Scientist: The surface this nanobody covers is a patch of loops on the probable chemoreceptor glutamine deamidase CheD from Pararhodospirillum, with a leucine and several arginines on offer.

The target is: MIPMTNDPTISRRRVVDPRTGSTLIRLQRSEHHVSRVLSEVLSCEIAACVALCVHDGQRSLGGMMSVLLPARSQDAMVSAACERYGVHVLERLFIDLERAGGRRTRLEARLYGGAERDPADLSAGPRTVALIERVLEEWGIVISEQDTGGLNVRRVQFSPVTGRARVSVLDEVRADQILLQEVRRAPVLMHGPSGTIEVYE

The starting nanobody is: QVQLVESGGGLVQPRGSLRLSCAASGFTFSSYDMSWYRQAPGKEREMVSTIDSNGALTNYSDSVKGRFTISRDNAKNTVYLHMNSLKPEDTAVYYCNAFIRYEDPWGQGTQVTVSS

Structure prediction before any mutation:
């Protein structure tokens, strides 16, 4: 079976569950995936990162992304670049969704994660939730379920075709491993040729 | 060219049963998930049921769960919907559909009418 999406920027890990025949696709920070395949389940484990799950029930397809804004900066140009980066990650998901035949006007959204756990900036998770909420409101997309903030580190499993999600809380040993992985995948900010701020993944 | 031809609809009494069939051609049927959708007058098309390419996994909308059964025969390039305990609200044109890149093909559909 060839995957529904061929986004070359997504790192994919696929594991087939031998009991159910479902294919688990793991997503990490700044990754997304869109699927129309009933046997595919999207999964992420997130501390400060925020998972956005979207489902088009009329077309039986959906997608998931994970994102976390970089730590706040006193430099206004850096802060603006980070917000634009967050919006760009969202836009990539919705571009792929539309290419697969989904429509923004039919989407139902679910939002998870965003814990106050980023060691560089405890507010990064909540700020990411707020950004996503603003964008979804502007686009007219209803959030049907939300479990964000606090200190929980979560595993999210989402079926794009059915729109169903399962969320569980991870223990602190596993949570430490997840936090390390989120830090390792932080985007890199650099000053560009004209003094602009470039954000690299 | 992809073609999907639905059949087996008709007029049926409440609590009755029907079996819908969808003959598929123009693509490698055994490589694709298949779905049934329905559209009642004045309403949007809605998902009824989906079955994966090898028939191991199925999904049903809440409104039909326990009453409808989807199945497929890859040797005959055919997907089926067995409908039991029919209700007037099941009255609709029923369509089968396949995951195929870009736009999903639609057939003419088959009318199911459950008398009240």
């Amino acid at each position: 079976m060839i995957p529904m999406t061929n986004d070359p920027t997504i790192s994919r890990r696929r594991v087939v569950d031998p009991r159910t025949g479902s294919t688990l696709i793991r997503l990490q920070r700044s990754e997304h995936h869109v699927s129309r395949v009933l046997s595919e389940v999207l999964s992420c484990e997130i501390a400060a990162c925020v998972a956005l799950c979207v489902h088009d029930g009329q077309r039986s397809l959906g997608g998931m992304m994970s994102v976390l804004l970089p730590a706040r900066s006193q430099d206004a140009m850096v802060s603006a670049a980070c917000e634009r980066y967050g919006v760009h990650v969202l836009e990539r998901l919705f571009i792929d969704l539309e290419r697969a035949g989904g429509r923004r006007t039919r989407l139902e959204a679910r939002l998870y994660g965003g814990a106050e756990r980023d060691p560089a900036d405890l507010s990064a998770g909540p700020r990411t939730v707020a950004l996503i909420e603003r964008v979804l409101e502007e686009w007219g997309i209803v959030i049907s379920e939300q479990d964000t903030g606090g200190l929980n580190v979560r595993r999210v499993q989402f079926s794009p075709v059915t729109g169903r999600a399962r969320v569980s809380v991870l223990d602190e040993v596993r949570a430490d491993q997840i936090l390390l992985q989120e830090v390792r995948r932080a985007p890199v900010l650099m000053h560009g040729p004209s003094g602009t701020i470039e954000v690299y993944e | 060219q992809v073609q999907l031809v639905e059949s087996g609809g008709g007029l049926v009494q409440p609590r009755g049963s029907l079996r819908l069939s969808c003959a598929a051609s123009g693509f490698t049927f055994s490589s694709y998930d298949m779905s049934w959708y329905r559209q009642a007058p004045g309403k949007e098309r809605e998902m009824v049921s989906t079955i994966d390419s090898n028939g191991a996994l199925t999904n049903y909308s809440d409104s039909v769960k326990g009453r409808f059964t989807i199945s497929r025969d890859n040797a005959k390039n055919t997907v089926y919907l067995h409908m039991n305990s029919l209700k007037p609200e099941d009255t609709a044109v029923y369509y089968c559909n396949a995951f195929i890149r870009y736009e999903d093909p639609w057939g003419q559909g088959t009318q199911v009418t459950v008398s009240s």

Numbering is sequential along each chain, with no antibody scheme. How do the two meet?

Colleague: Every structure and binding change here comes from a computational model that rates predicted interfaces, and none is measured. The binder's Asp33 in CDR1 hydrogen-bonds to the backbone of target Leu38, while Thr50, Asp52 and Leu57 in CDR2 gather against that leucine. Leu57 also meets target Ser39, and binder Asn59 touches target Thr162. In CDR3, Phe99 lies against target Arg36, and Asp104 forms a salt bridge with target Arg59.

Scientist: What happens with S31K, T50I, D52Y and L57N together?

Colleague: Predicted binding is greatly reduced, with no reliable pose. Binder Ser31 has no steady contact, but the other three positions all touch target Leu38. Enlarging two and making the third polar may spoil that fit.

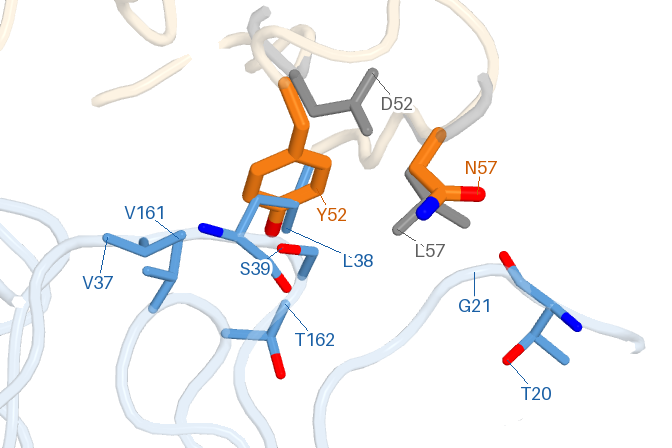
D52Y and L57N overlaid on the parent's pose near target Leu38 and Ser39, with old side chains gray, new ones orange and target residues blue. In every panel, a dashed line is a polar contact in that particular model; only those that persist from model to model count as bonds in the text.

Scientist: And T50L alone?

Colleague: It scores far below the parent, still the starting design, and cannot be placed with confidence. Binder Thr50 rests against target Leu38. Leucine is longer and lacks the hydroxyl, so this spot may need a compact side chain more than a greasier one.

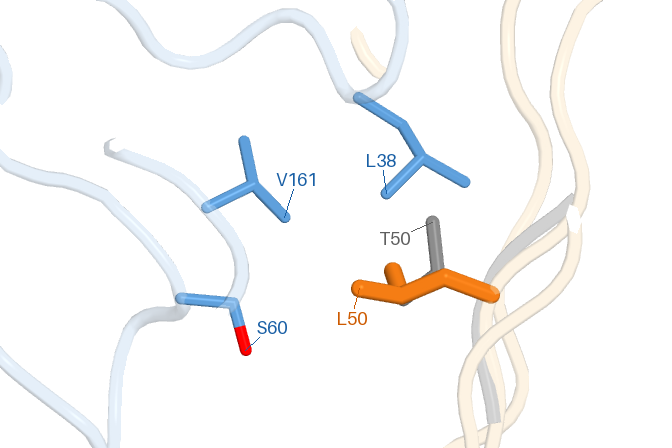
T50L beside target Leu38, Ser60 and Val161.

Scientist: What about N59Y in CDR2?

Colleague: Predicted binding is improved, and this variant becomes the parent. Tyrosine keeps asparagine's contact with target Thr162 and also reaches target Arg164. An aromatic ring offers a broad face to arginine's long side chain, which plausibly explains the gain.

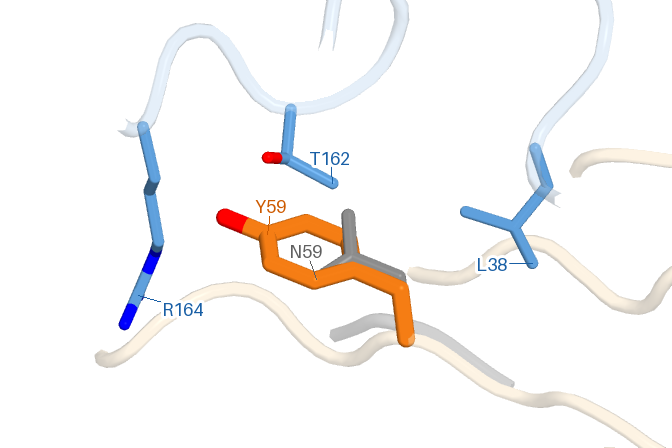
N59Y with target Leu38, Thr162 and Arg164.

Scientist: How do L57Y, Y59S, F99D and Y102W fare?

Colleague: The modelled interaction gets much weaker, and no clear pose emerges. In the parent, Leu57 touches target Ser39, Tyr59 covers target Thr162 and Arg164, Phe99 meets target Arg36 and Arg59, and Tyr102 hydrogen-bonds to target Arg103. With all four altered, no single swap takes the blame.

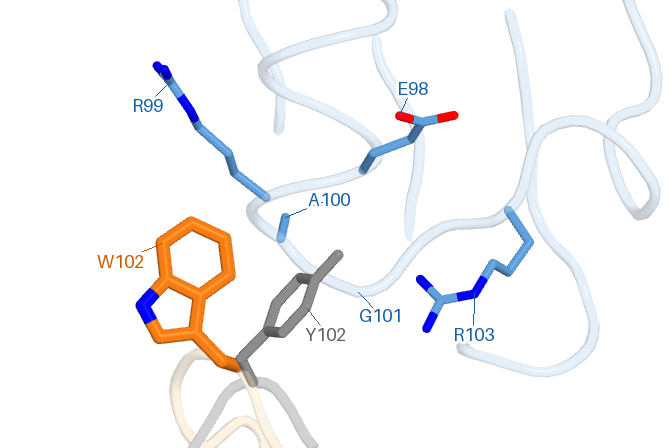
Y102W overlaid on the parent's pose near target Gly101 and Arg103.

Scientist: What does D33H with Y59Q do?

Colleague: That variant is far less likely to bind, by the model, and has no dependable placement. Histidine may fail to reproduce aspartate's hydrogen bond to the target's Leu38 backbone, while glutamine removes the ring beside target Arg164.

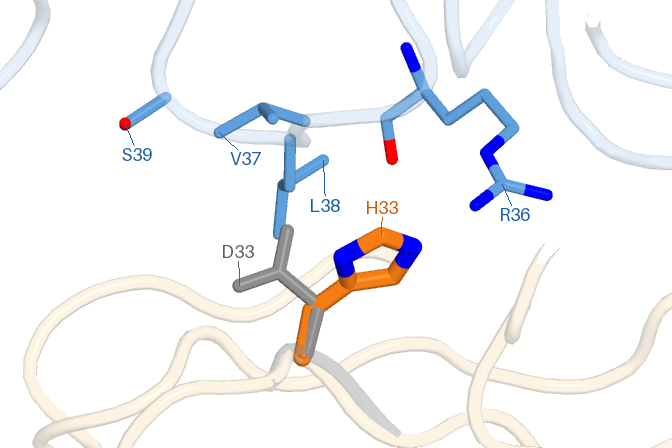
D33H overlaid on the parent's pose near target Val37 and Leu38.

Scientist: And Y59N with R101K?

Colleague: Predicted binding is essentially unchanged, so the Tyr59 parent stays. Binder Asn59 keeps target Thr162 but loses Arg164, as does binder Asp62, which had a salt bridge to it. Neither side chain at binder position 101 makes steady contact. Elsewhere, binder Asp52 and Phe99 gain contacts with target Leu38 and Leu61 respectively, perhaps offsetting the losses.

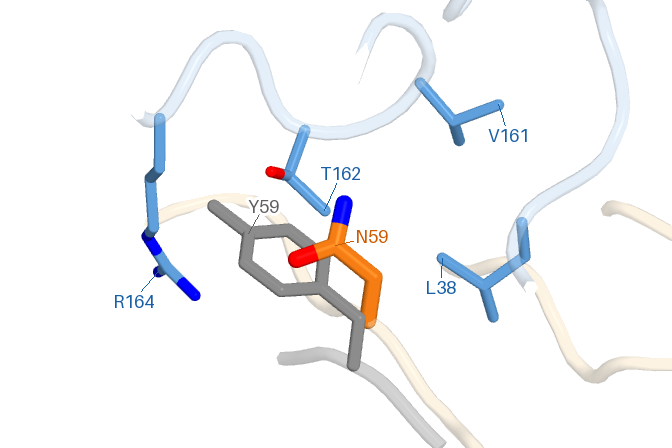
Y59N beside target Thr162 and Arg164.

Scientist: Suppose the swaps are D33E, T50L, L57Q and Y102R?

Colleague: Predicted binding is much weaker, with the pose unresolved. Three swaps alter the binder's contacts around target Leu38 and Ser39, and the fourth replaces the tyrosine by target Gly101 and Arg103. T50L is damaging alone and could suffice, so this says little about the others.

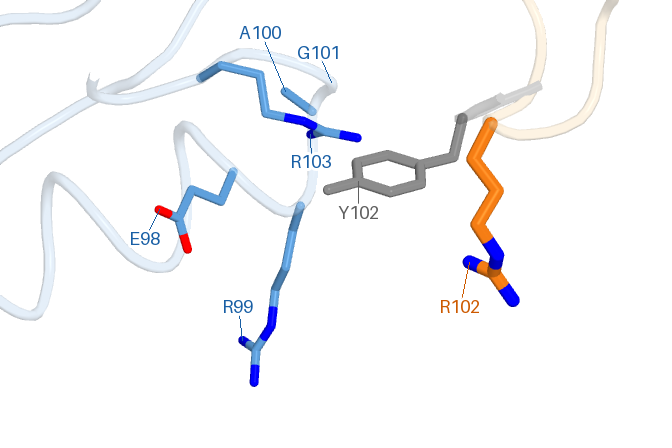
Y102R overlaid on the parent's pose near target Gly101 and Arg103.

Scientist: What comes of D52E, L57H, T58F and I100E?

Colleague: The variant scores far below the parent and finds no convincing pose. In the parent, Asp52 and Thr58 only graze target Leu38, Ile100 brushes target Arg36, and Leu57 rests on target Ser39. These mostly light contacts do not explain so large a drop.

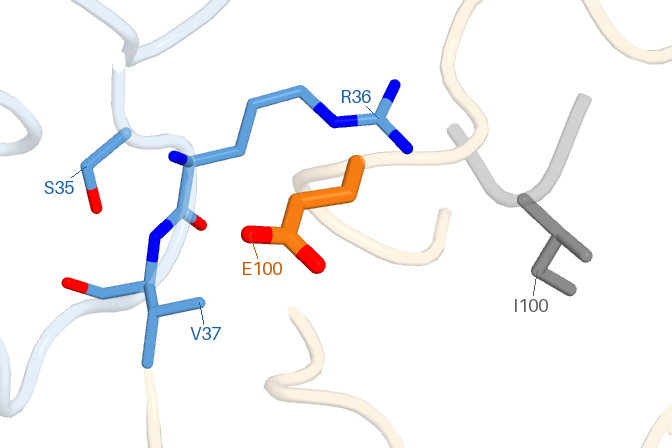
I100E overlaid on the parent's pose near target Ser35, Arg36 and Val37.

Scientist: How about Y59F with Y102R?

Colleague: The modelled interaction gets stronger, and both swaps carry forward. Binder Phe59 still covers target Thr162 and Arg164, so those contacts appear not to need the hydroxyl. Binder Arg102 leaves target Gly101 and Arg103, lies against target Arg99, hydrogen-bonds to the target's Glu98 backbone, and makes a backbone hydrogen bond with target Arg59. Binder Lys65 also no longer sits near the like charge of target Arg164. Either swap could supply the gain.

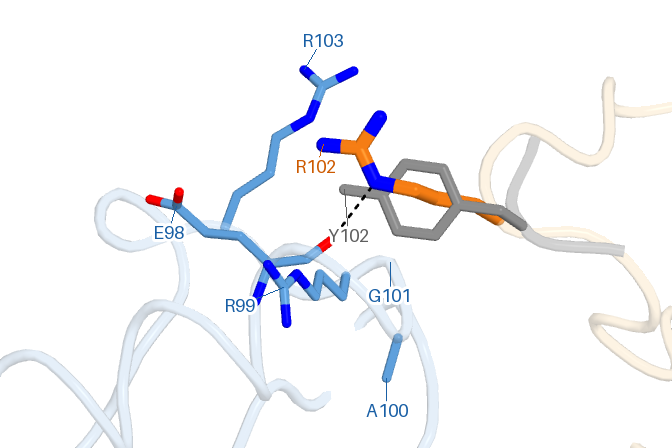
Y102R among target Glu98, Arg99, Gly101 and Arg103.

Scientist: What does F99Y do on its own?

Colleague: Predicted binding is sharply reduced. Binder Phe99 has a backbone hydrogen bond with target Arg36 and leans on target Arg59. With tyrosine, the pose shifts and only a glancing touch on Arg36 remains. The sole addition is a hydroxyl, which suggests that the ring's tip lacks room or a polar partner.

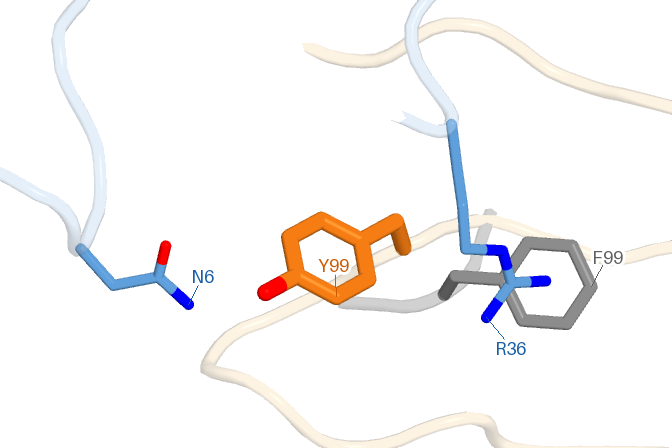
F99Y near target Asn6 and Arg36, with the parent overlaid on the new pose.

Scientist: And D33N with F59L?

Colleague: By the model, this variant is much less likely to bind, and its placement is uncertain. Asparagine keeps aspartate's shape but drops the charge, possibly weakening the hydrogen bond to the target's Leu38 backbone. Leucine also removes the aromatic face beside target Thr162 and Arg164, so the causes are entangled.

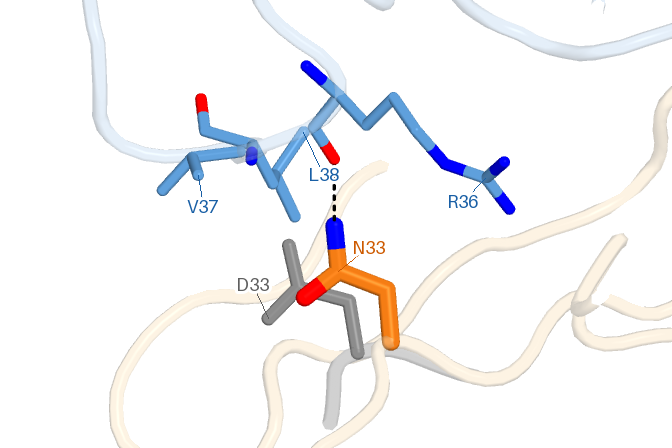
D33N beside target Arg36, Val37 and Leu38.

Scientist: Where do D52S, L57Y, T58Q and F99R lead?

Colleague: Predicted binding is weaker. Binder Ser52 only skims target Leu38, where aspartate sat against it, and position 58 stays marginal. Binder Tyr57 keeps target Ser39 and adds a hydrogen bond to the target's Gly21 backbone. Binder Arg99 keeps the bond with target Arg36 and adds others to the backbone of target Arg59 and Ser60. New hydrogen bonds may not repay lost packing and the cost of stripping water from polar groups.

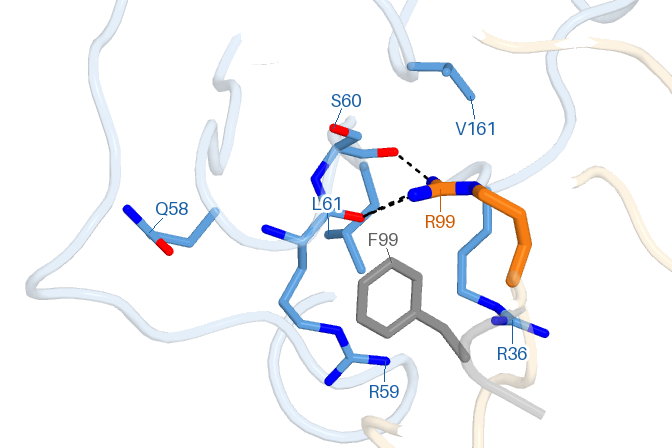
F99R with target Arg36, Arg59 and Ser60.

Scientist: What about D52N, S53P, F59N and I100N?

Colleague: Predicted binding is greatly improved, making this the parent. Binder Asn52 stays against target Leu38, and Asn59 keeps target Thr162 while giving up Arg164. Binder Pro53 and Asn100 have no steady contact. The pose shifts, and in the binder's framework Tyr37 trades target Gln58 and Ser60 for hydrogen bonds to target Arg59, while Glu44 gains a salt bridge with target Arg103. A neutral amide may suit the leucine better, and proline may stiffen CDR2, but no swap is isolated.

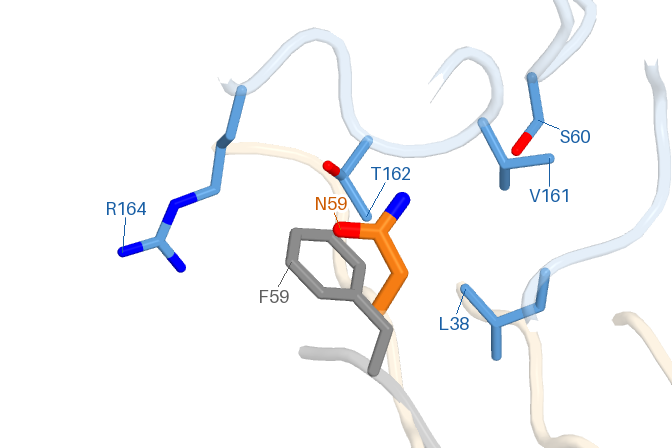
F59N near target Leu38, Thr162 and Arg164.

Scientist: How does the model treat D33I, A56M, N59L and N97P?

Colleague: The variant scores far below the parent, without a trustworthy pose. Isoleucine's side chain cannot make Asp33's hydrogen bond to target Leu38. Methionine may crowd target Thr20, where alanine fits, and leucine changes the contact with target Thr162. Proline could distort the base of CDR3, where Asn97 just grazes target Arg36.

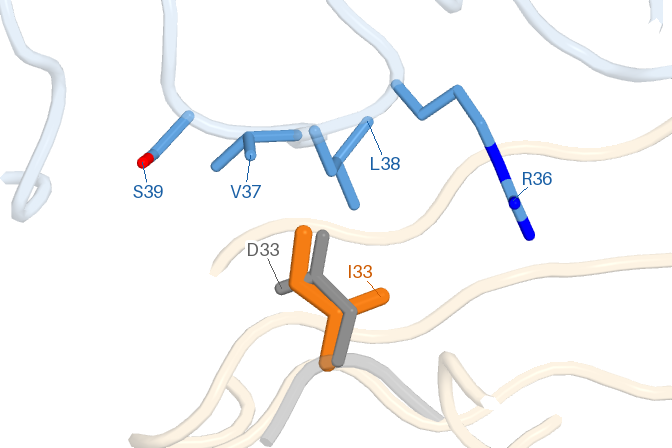
D33I overlaid on the parent's pose near target Val37 and Leu38.

Scientist: And N52F with F99A?

Colleague: The modelled interaction gets far weaker, leaving no settled pose. Phenylalanine may be too bulky for Asn52's place against target Leu38, while alanine removes the binder's ring from target Arg36 and Val37.

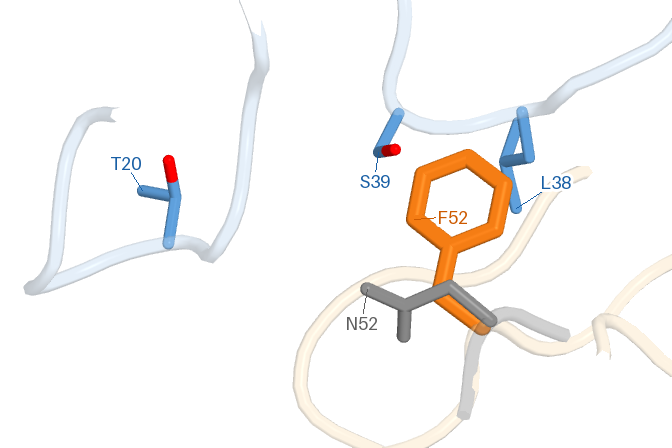
N52F overlaid on the parent's pose near target Thr20, Leu38 and Ser39.

Scientist: What follows from T50Y, N52S, N97V and R101K?

Colleague: Predicted binding is heavily reduced, and no placement is reliable. Two swaps reshape the binder's contacts with target Leu38, and N97V changes a faint touch on target Arg36. In this parent, Arg101 lies against target Val37 and forms a salt bridge with target Glu40, despite the target's Arg14 nearby. Lysine keeps the charge but may miss that geometry.

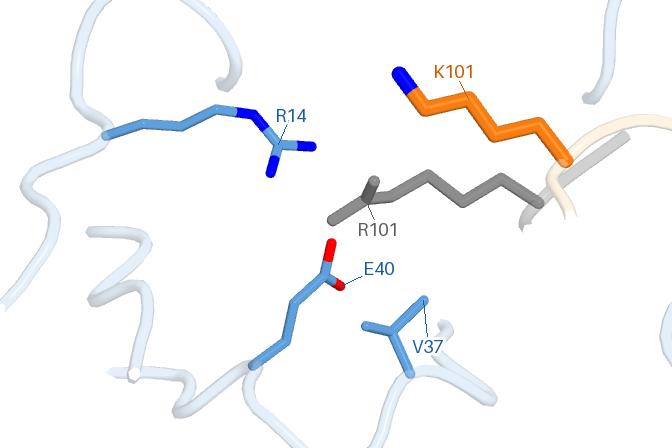
R101K overlaid on the parent's pose near target Arg14, Val37 and Glu40.

Scientist: And T50Y, N52R, F99Y and R101Q?

Colleague: Predicted binding is far weaker, again with no clear pose. Two large side chains may crowd target Leu38, and glutamine cannot form the salt bridge with target Glu40. F99Y, harmful alone in an earlier parent, alters the ring against target Arg36 and Val37.

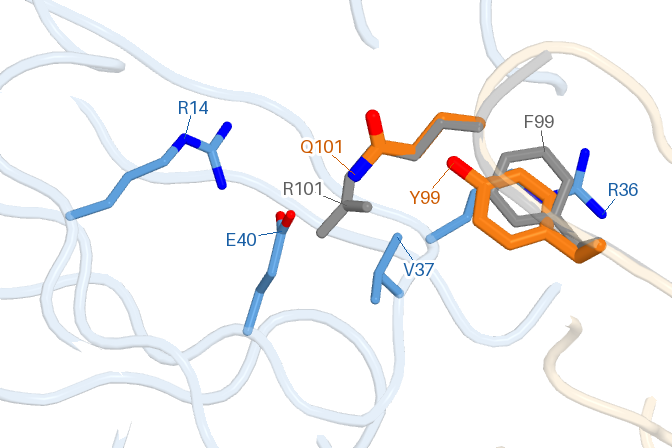
R101Q and F99Y overlaid on the parent's pose near target Arg14, Arg36, Val37 and Glu40.

Scientist: Which design comes out best overall?

Colleague: The one carrying D52N, S53P, I100N and Y102R, with position 59 back at asparagine. Its predicted binding is far stronger than the starting design's, and its interface is modelled with confidence.

Its sequence is: QVQLVESGGGLVQPRGSLRLSCAASGFTFSSYDMSWYRQAPGKEREMVSTINPNGALTNYSDSVKGRFTISRDNAKNTVYLHMNSLKPEDTAVYYCNAFNRREDPWGQGTQVTVSS

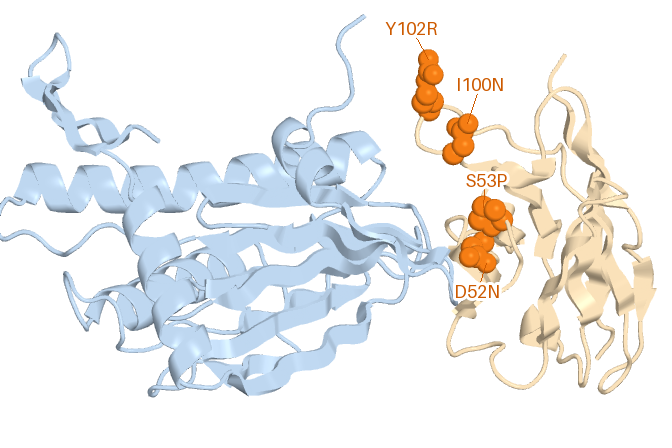
The whole final complex, with the target pale blue, the binder pale orange and side chains that differ from the start as orange spheres.

Scientist: So what does this target want from a binder?

Colleague: The predictions favor a close fit around target Leu38, with binder Asp33 bonding to its backbone and compact Thr50 and Asn52 beside Leu57. They favor binder Phe99 against target Arg36 and Val37. Binder position 59, by target Thr162, is more tolerant, accepting asparagine or an aromatic ring.

Around that core, they favor complementary charges: binder Arg101 with target Glu40, binder Asp104 with target Arg36, and framework Glu44 with target Arg103 and Arg106. Framework Tyr37 and Met47 add hydrogen bonds to target Arg59 and Gln58.

The clearest swaps to avoid are T50L and F99Y, each strongly disfavored alone. Replacing binder Asp33 or putting a bulky residue at position 52 also looks risky, though that evidence comes only from combined swaps.